# Residue Replacements in a Minibinder Against a Protein Adenylyltransferase

The target is a protein adenylyltransferase from Methanomicrobiales.

Target sequence: MMKIKDLPSEVRSNIIPHFQISSMWIFGSAIRDDYSEDSDIDLVVEFMPDARITLLTLASLQTDLERIFGRKVDLITRKAIDDFMNPIMRQEILSTMVRIYGS

Starting binder, the first running best: QRSPSERIEAAARFLRRQARRVVRYMDRDGPVSPEERRRRLLEFVRRRLAEYGHEFSAEDKRRIIERVERYLAQQ

A model of the two together, with the target as the first chain:
């Protein structure tokens, strides 16, 4: 099984402070099936309230995580889930996602 | 170092990938016409631009949306 729940030290020490991340979760294929090395990683992120986050910040974060994990990372913010997903899709993600960082 | 055009392209690529990922969850709600799917995906993109796109002018946001539309049409 993929060990994504054990965050690499570069993520804990560099990425999380640099991007002011308050929380991270995984969901999607990494949760539904046995994880494999070929599977994309679906990540949900939330930022500290005072973080200045832009689309280019999000793009940079995704690229850095892909470099560290060695596979494609599809990054979505917690806010995007709340704002777009219809209730069925929203509930499915929220009820199955697994927290990997934060309180 | 990034030119305005390079910033628009980076944002469009990021949003395209998010939109393609969201499609996988739309298919689980039952049949949705290709046109309705496209409308929902473009609305998703517009909401992300409203939340995180403040560094872009209204014109640049339109250019970002046009690039994402082009990518989605090539499915």

Every structure and every effect on binding below is a structure model's estimate, presumably a reasonable one, and none has been measured.

1. Would you be able to tell whether R17K, Q18M and R21Q together damage the interface between the binder and the target? All three sit on the binder's helix 1. R17 forms salt bridges with the target's E66 and D74 and hydrogen-bonds to the backbone of V73. Q18 hydrogen-bonds to the backbone of L75, and R21 packs against and salt-bridges D42 and D74. Prediction: Yes, binding likely suffers, and the starting design stays the running best. K17 keeps only the E66 salt bridge and rests on Q62, M18 lies against I76, and Q21 hydrogen-bonds to D42 and to the backbone of D74. R24 picks up salt bridges with both aspartates. Methionine's side chain cannot replace glutamine's hydrogen bond, which may be part of the cost, though the three replacements are not separated.

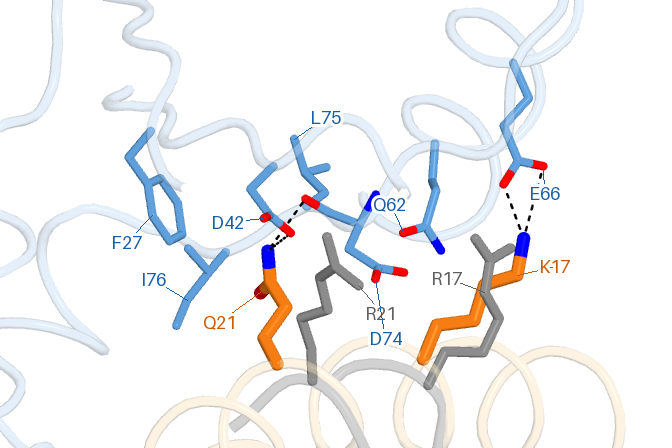
R17K and R21Q, with the old side chains in gray, the new ones in orange and target residues including Q62, E66, D42 and D74 in blue. Only one of the repeated predictions is pictured each time, with dashes for its possible hydrogen bonds; only those that persist from model to model count as bonds in the text.

2. State how L15V with F44W alters the interaction between binder and target. L15, on helix 1, packs against the target's L55. F44, on helix 2, packs against F84. Prediction: The interaction is left about as it was, so neither replacement is carried forward. V15 still meets L55 and W44 still meets F84. Both positions stay hydrophobic, which probably explains the small effect.

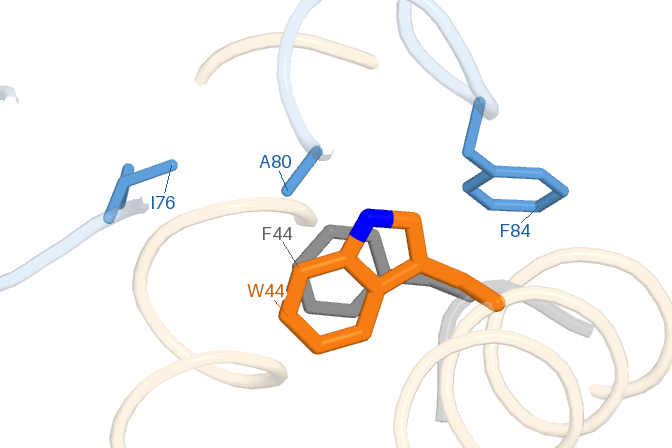
F44W, shown with the target's I76, A80 and F84.

3. Up, down or flat: how does the G53R and E55K pair affect binding? Both positions are in the loop after helix 2. G53 makes only light contact with the target's L55, while E55 hydrogen-bonds to T54 and packs against T54 and L56. Prediction: Down, and by a wide margin; the running best is unchanged. R53 grazes T54 and L55, and K55 has no lasting contact. Farther away, R17 loses D74 and the V73 backbone, and R48 loses its salt bridge with D83, while R21 gains F27 and R24 gains D74. Losing E55's hydrogen bond is a likely contributor, but G53R could matter too.

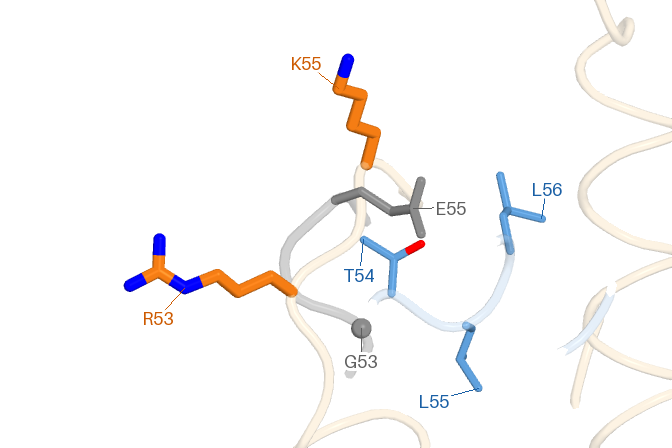
G53R and E55K, shown with the target's T54, L55 and L56.

4. We are deciding which designs to keep: should the F14E and Y25H variant bind the target worse than the running best? Both residues are on helix 1. F14 packs against the target's L55, L58, A59 and Q62, and Y25 against F27, M89 and I93. Prediction: Yes, much worse, so the pair is dropped. E14 keeps only L58 and A59. H25 touches M85 and M89, and its backbone hydrogen-bonds to N86. R17 gives up E66 and the V73 backbone for Q62 and the L75 backbone, where Q18 loses its own hydrogen bond. A negative charge probably suits the largely greasy patch around position 14 poorly, although Y25H may share the blame.

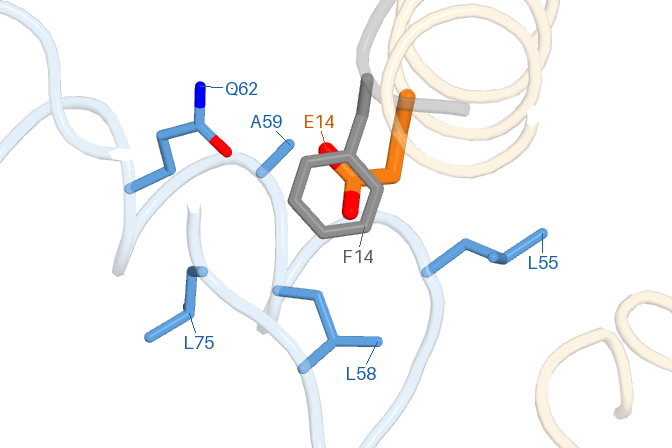
F14E, shown with the target's L55, L58, A59, Q62 and L75.

5. Does the trio A11W, R17L and F44K damage the interface? A11, on helix 1, packs against the target's L55. R17, on the same helix, holds E66, D74 and the V73 backbone, and F44, on helix 2, packs against F84. Prediction: Yes, binding likely suffers badly, and the running best stands. The model cannot place this variant on the target with any confidence, so there are no trustworthy new contacts to compare. The cause cannot be assigned to any one of the three.

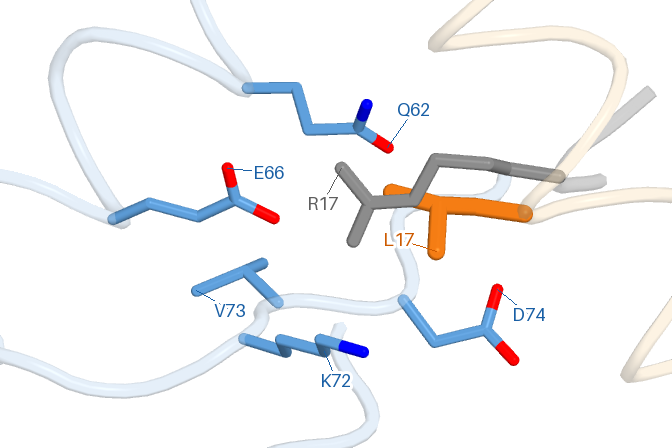
R17L, shown with the target's Q62, E66, K72, V73 and D74.

6. State how M26L with R48I changes the interaction. M26, on helix 1, only grazes the target's M89. R48, on helix 2, packs against A80 and forms a salt bridge with D83. Prediction: The interaction is enhanced, and both replacements are carried forward in a new running best. L26 has no lasting contact, while I48 now packs against F84. R21 gains F27 and a hydrogen bond to the D74 backbone, R24 gains a salt bridge with D42, and V22 loses F84. A greasy side chain beside F84 plausibly helps more than the lost salt bridge did, though M26L came along with it.

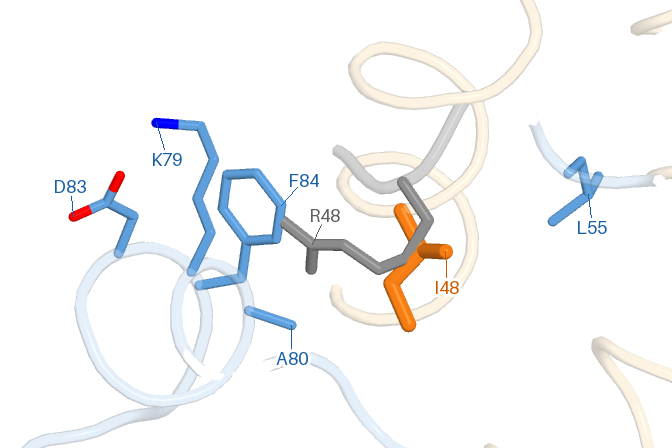
R48I, shown with the target's L55, K79, A80, D83 and F84.

7. Up, down or flat: what do R20M and R28K do to binding? Both are on helix 1. R20 forms salt bridges with the target's D40 and D74, and R28 with E92. Prediction: Flat, so the running best keeps both arginines. M20 has no lasting contact, while K28 packs against E92 and keeps the salt bridge. Lysine preserves the positive charge opposite E92, which probably explains why position 28 tolerates it. R20's salt bridges appear to count for little here.

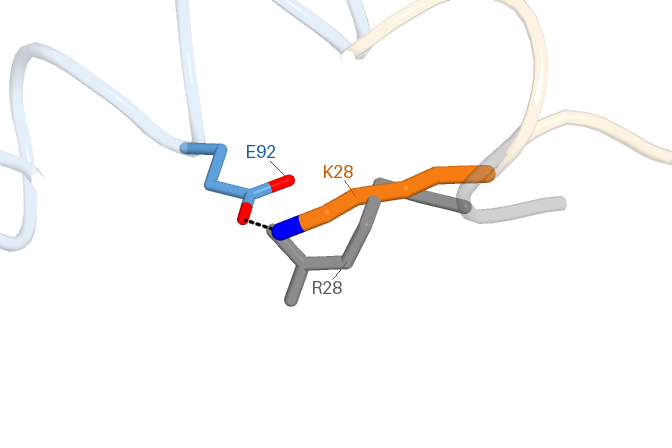
R28K, shown with the target's E92.

8. Should a variant with F14L and Q18W bind worse than the running best? On helix 1, F14 packs against the target's L55, L58, A59 and Q62, and Q18 hydrogen-bonds to the backbone of L75. Prediction: Yes, worse than the reference, and neither replacement is kept. L14 reaches only L58. W18 keeps the hydrogen bond and spreads over L58, L75, I76, T77 and A80. L49 gains L55, while R21 loses the D74 backbone. The extra contact at 18 evidently does not rescue the pair, and the smaller, non-aromatic side chain at 14 is a plausible weakness.

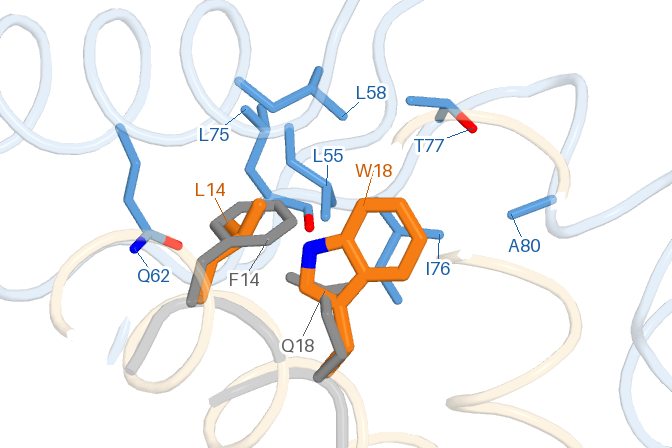
F14L and Q18W, shown with target residues including L55, L58, L75, I76 and A80.

9. Do F14Y and E51V damage the interface? F14 has the same four contacts as in round 8. E51, on helix 2, packs against the target's K79 and F84. Prediction: No, binding likely holds at about the same level, and the running best does not change. Y14 keeps all four contacts, and adds packing on L75 and a hydrogen bond to its backbone. V51 still meets K79 and F84. Elsewhere R17 loses D74, Y25 loses F27 and Y52 loses T54. These gains and losses may roughly cancel.

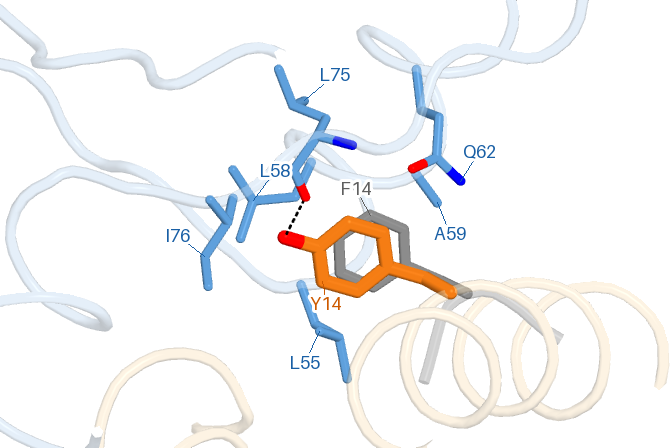
F14Y, shown with the target's L55, L58, A59, Q62, L75 and I76.

10. State how V22I, R47K and E51Y together alter the interaction. V22, on helix 1, packs against the target's M89. On helix 2, R47 packs against F84 and hydrogen-bonds to the backbone of D83, and E51 packs against K79 and F84. Prediction: The interaction is enhanced, and all three join the running best. I22, K47 and Y51 keep their packing partners, but K47 loses the hydrogen bond. R28 adds packing on E92, while R21 loses the D74 backbone and Y52 loses T54. These contacts hardly explain the gain. Isoleucine's slightly larger greasy surface is one possible contributor, but nothing here separates the three.

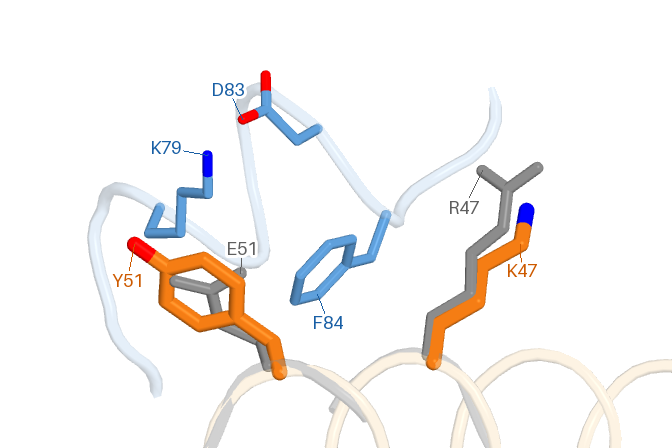
R47K and E51Y, shown with the target's K79, D83 and F84.

11. Up, down or flat: how do L15F, R24Y and E55H affect binding? On helix 1, L15 packs against the target's L55 and R24 forms a salt bridge with D42. In the loop, E55 packs against T54 and L56, and hydrogen-bonds to T54 and to the backbones of L55 and L56. Prediction: Down, strongly, so the running best is untouched. F15 still meets L55, Y24 has no lasting contact, and H55 retains only packing on T54. R21 trades its packing on D42 and D74 for I76, and R28 no longer packs on E92. The lost polar contacts at 24 and 55 probably matter, in proportions that remain unknown.

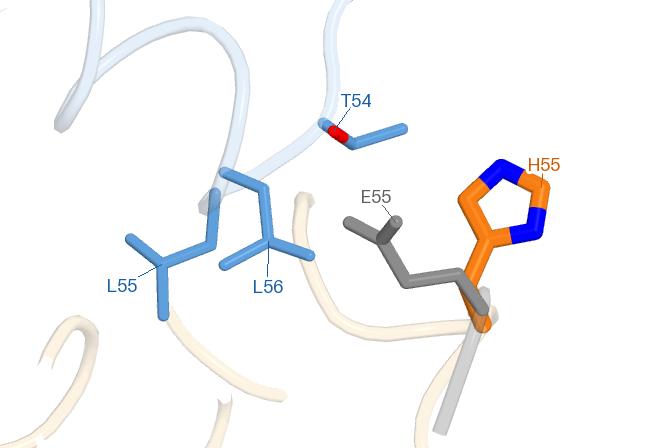
E55H, shown with the target's T54, L55 and L56.

12. Should the K47I and F56H variant bind worse than the running best? K47, on helix 2, packs against the target's F84. F56, in the loop, packs against L55 and L56. Prediction: Yes, much worse, and both replacements are dropped. I47 still meets F84, but H56 only brushes L55. R21 shifts from D42 to D40, R24 loses its salt bridge with D42, and E55 loses the L56 backbone. Histidine is more polar than phenylalanine, so it is probably a poorer partner for two leucines.

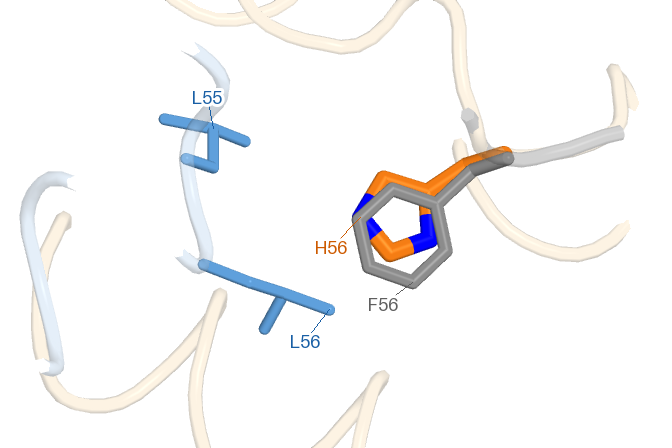
F56H, shown with the target's L55 and L56.

13. Do I48A and Y51D damage the interface? Both sit on helix 2, where I48 packs against the target's F84 and Y51 against K79 and F84. Prediction: Yes, binding likely suffers severely, and the running best remains. A48 has no lasting contact, and D51 keeps K79 but comes near D83, another negative charge. R21 gains I76 and the D74 backbone but loses packing on D42. L49 gains L55, I22 loses M89 and Y25 loses E92. Less greasy contact with F84 is a likely reason, with the like charges a possible second burden.

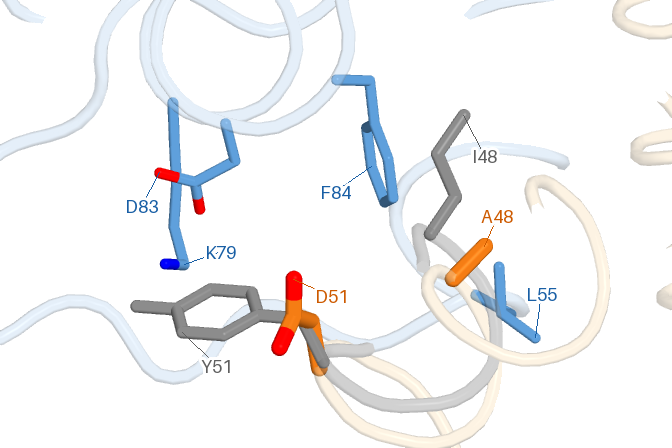
I48A and Y51D, shown with the target's L55, K79, D83 and F84.

14. State how R28N with F44V changes the interaction. R28, on helix 1, packs against and salt-bridges the target's E92, though it also lies near the like-charged R32. F44, on helix 2, packs against F84 and M85. Prediction: The interaction is diminished, so neither is carried forward. N28 hydrogen-bonds to E92, and V44 makes only slight contact with F84, M85 and M89. L26 gains M89, I48 moves from F84 to A80, R24 loses D42 and E55 loses the L56 backbone. Valine is smaller than phenylalanine and not aromatic, which may leave F84 poorly covered, but R28N also removes a charge.

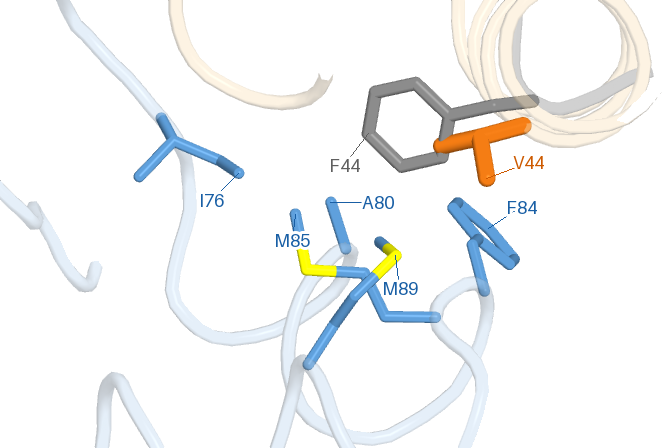
F44V, shown with the target's I76, A80, F84, M85 and M89.

15. Up, down or flat: what happens with F14Y and R21L? Both are on helix 1. F14 packs against the target's L55, L58, A59, Q62 and L75. R21 packs against F27, D42 and D74, and forms a salt bridge with D42. Prediction: Up, and both replacements enter the running best. Y14 keeps L55, L58, A59 and Q62, and hydrogen-bonds to the L75 backbone. L21 packs against F27 and I76. R17 gains packing on K72, and I22 on M85. Greasy contact at 21 may repay the lost salt bridge, but the two changes are not isolated.

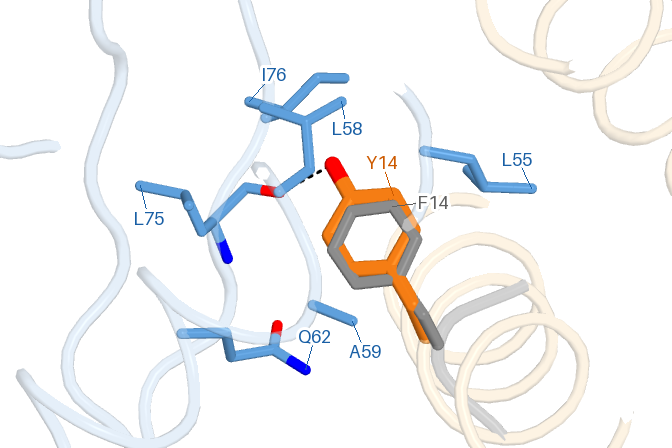
F14Y, shown with the target's L55, L58, A59, Q62, L75 and I76.

16. Should the Y51A and Y52V variant bind worse than the running best? Both are on helix 2. Y51 packs against the target's K79 and F84. Y52 packs against I53, L55, L58 and T77, hydrogen-bonds to T77, and pairs backbone to backbone with L55. Prediction: No, about the same as the reference, so both tyrosines stay. A51 keeps F84. V52 packs against T54 and L55 and keeps the backbone pairing. That surviving pairing may help, but the contacts lost do not explain why so little changes.

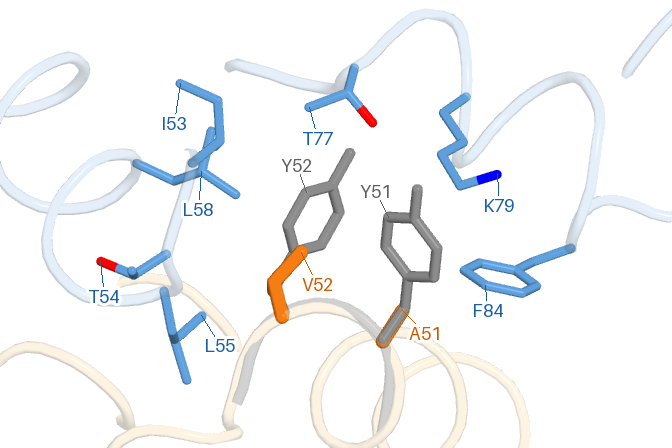
Y51A and Y52V, shown with target residues including I53, L55, L58, T77, K79 and F84.

17. Do Y14W, D29Q and I48R damage the interface? On helix 1, Y14 packs against the target's L55, L58, A59 and Q62 and hydrogen-bonds to the L75 backbone, while D29 hydrogen-bonds to N86 and packs against I88. I48, on helix 2, packs against F84. Prediction: Yes, binding likely suffers greatly, and the trio is rejected. W14 keeps its packing but loses the hydrogen bond, Q29 keeps both contacts, and R48 touches A80 and F84. I22 loses M85 and E55 loses the L56 backbone. Restoring a charge at 48 beside greasy F84 is a plausible cost, but the three are not separated.

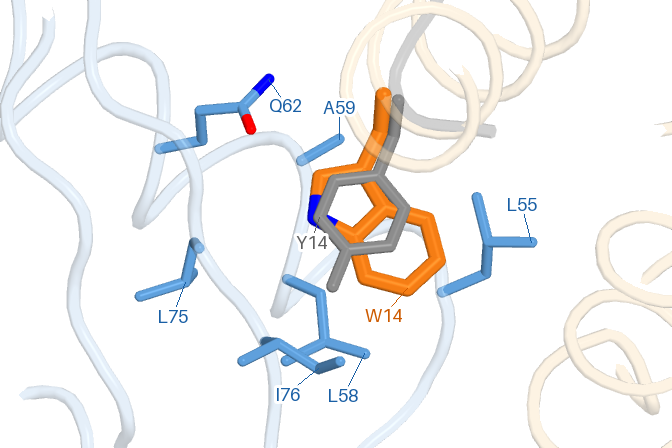
Y14W, shown with the target's L55, L58, A59, Q62, L75 and I76.

The overall best is the running best from round 15, predicted to bind far better than the starting design. It carries F14Y, R21L, V22I, M26L, R47K, R48I and E51Y.

Final binder: QRSPSERIEAAARYLRRQARLIVRYLDRDGPVSPEERRRRLLEFVRKILAYYGHEFSAEDKRRIIERVERYLAQQ

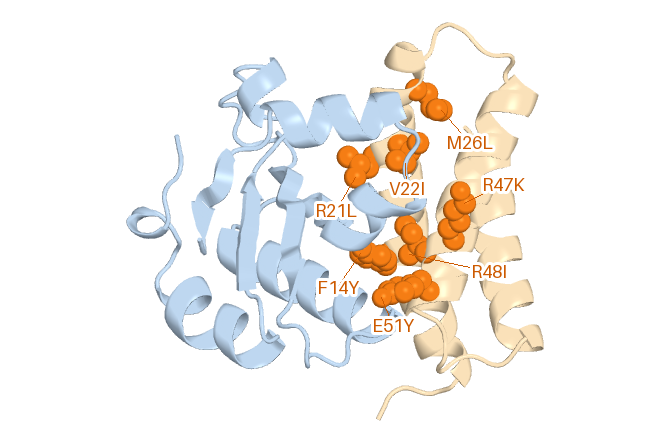
The whole final complex, with the target in pale blue, the binder in pale orange and the side chains that differ from the start as orange spheres.

**What this target wants from a binder**

The predictions favor greasy and aromatic side chains over the target's hydrophobic surface. Position 14 does best with phenylalanine or tyrosine facing L55, L58 and A59; leucine, glutamate and tryptophan all appear in losing rounds. Position 44 accepts phenylalanine or tryptophan against F84, while valine and lysine come with losses. Isoleucine is favored at 48, where alanine and arginine accompany large drops. Leucine at 21 and isoleucine at 22 arrive with gains, and Y25 and F56 are best left alone.

Polar and charged groups earn their place at particular spots. The predictions favor keeping R17, Q18, R24 and E55, since every round that changes one of them loses. A positive charge at 28 suits E92, and lysine serves there as well as arginine. Position 51 is forgiving, but aspartate near D83 is best avoided. Most of these lessons come from replacements made together, so they are leads to test singly, not settled rules.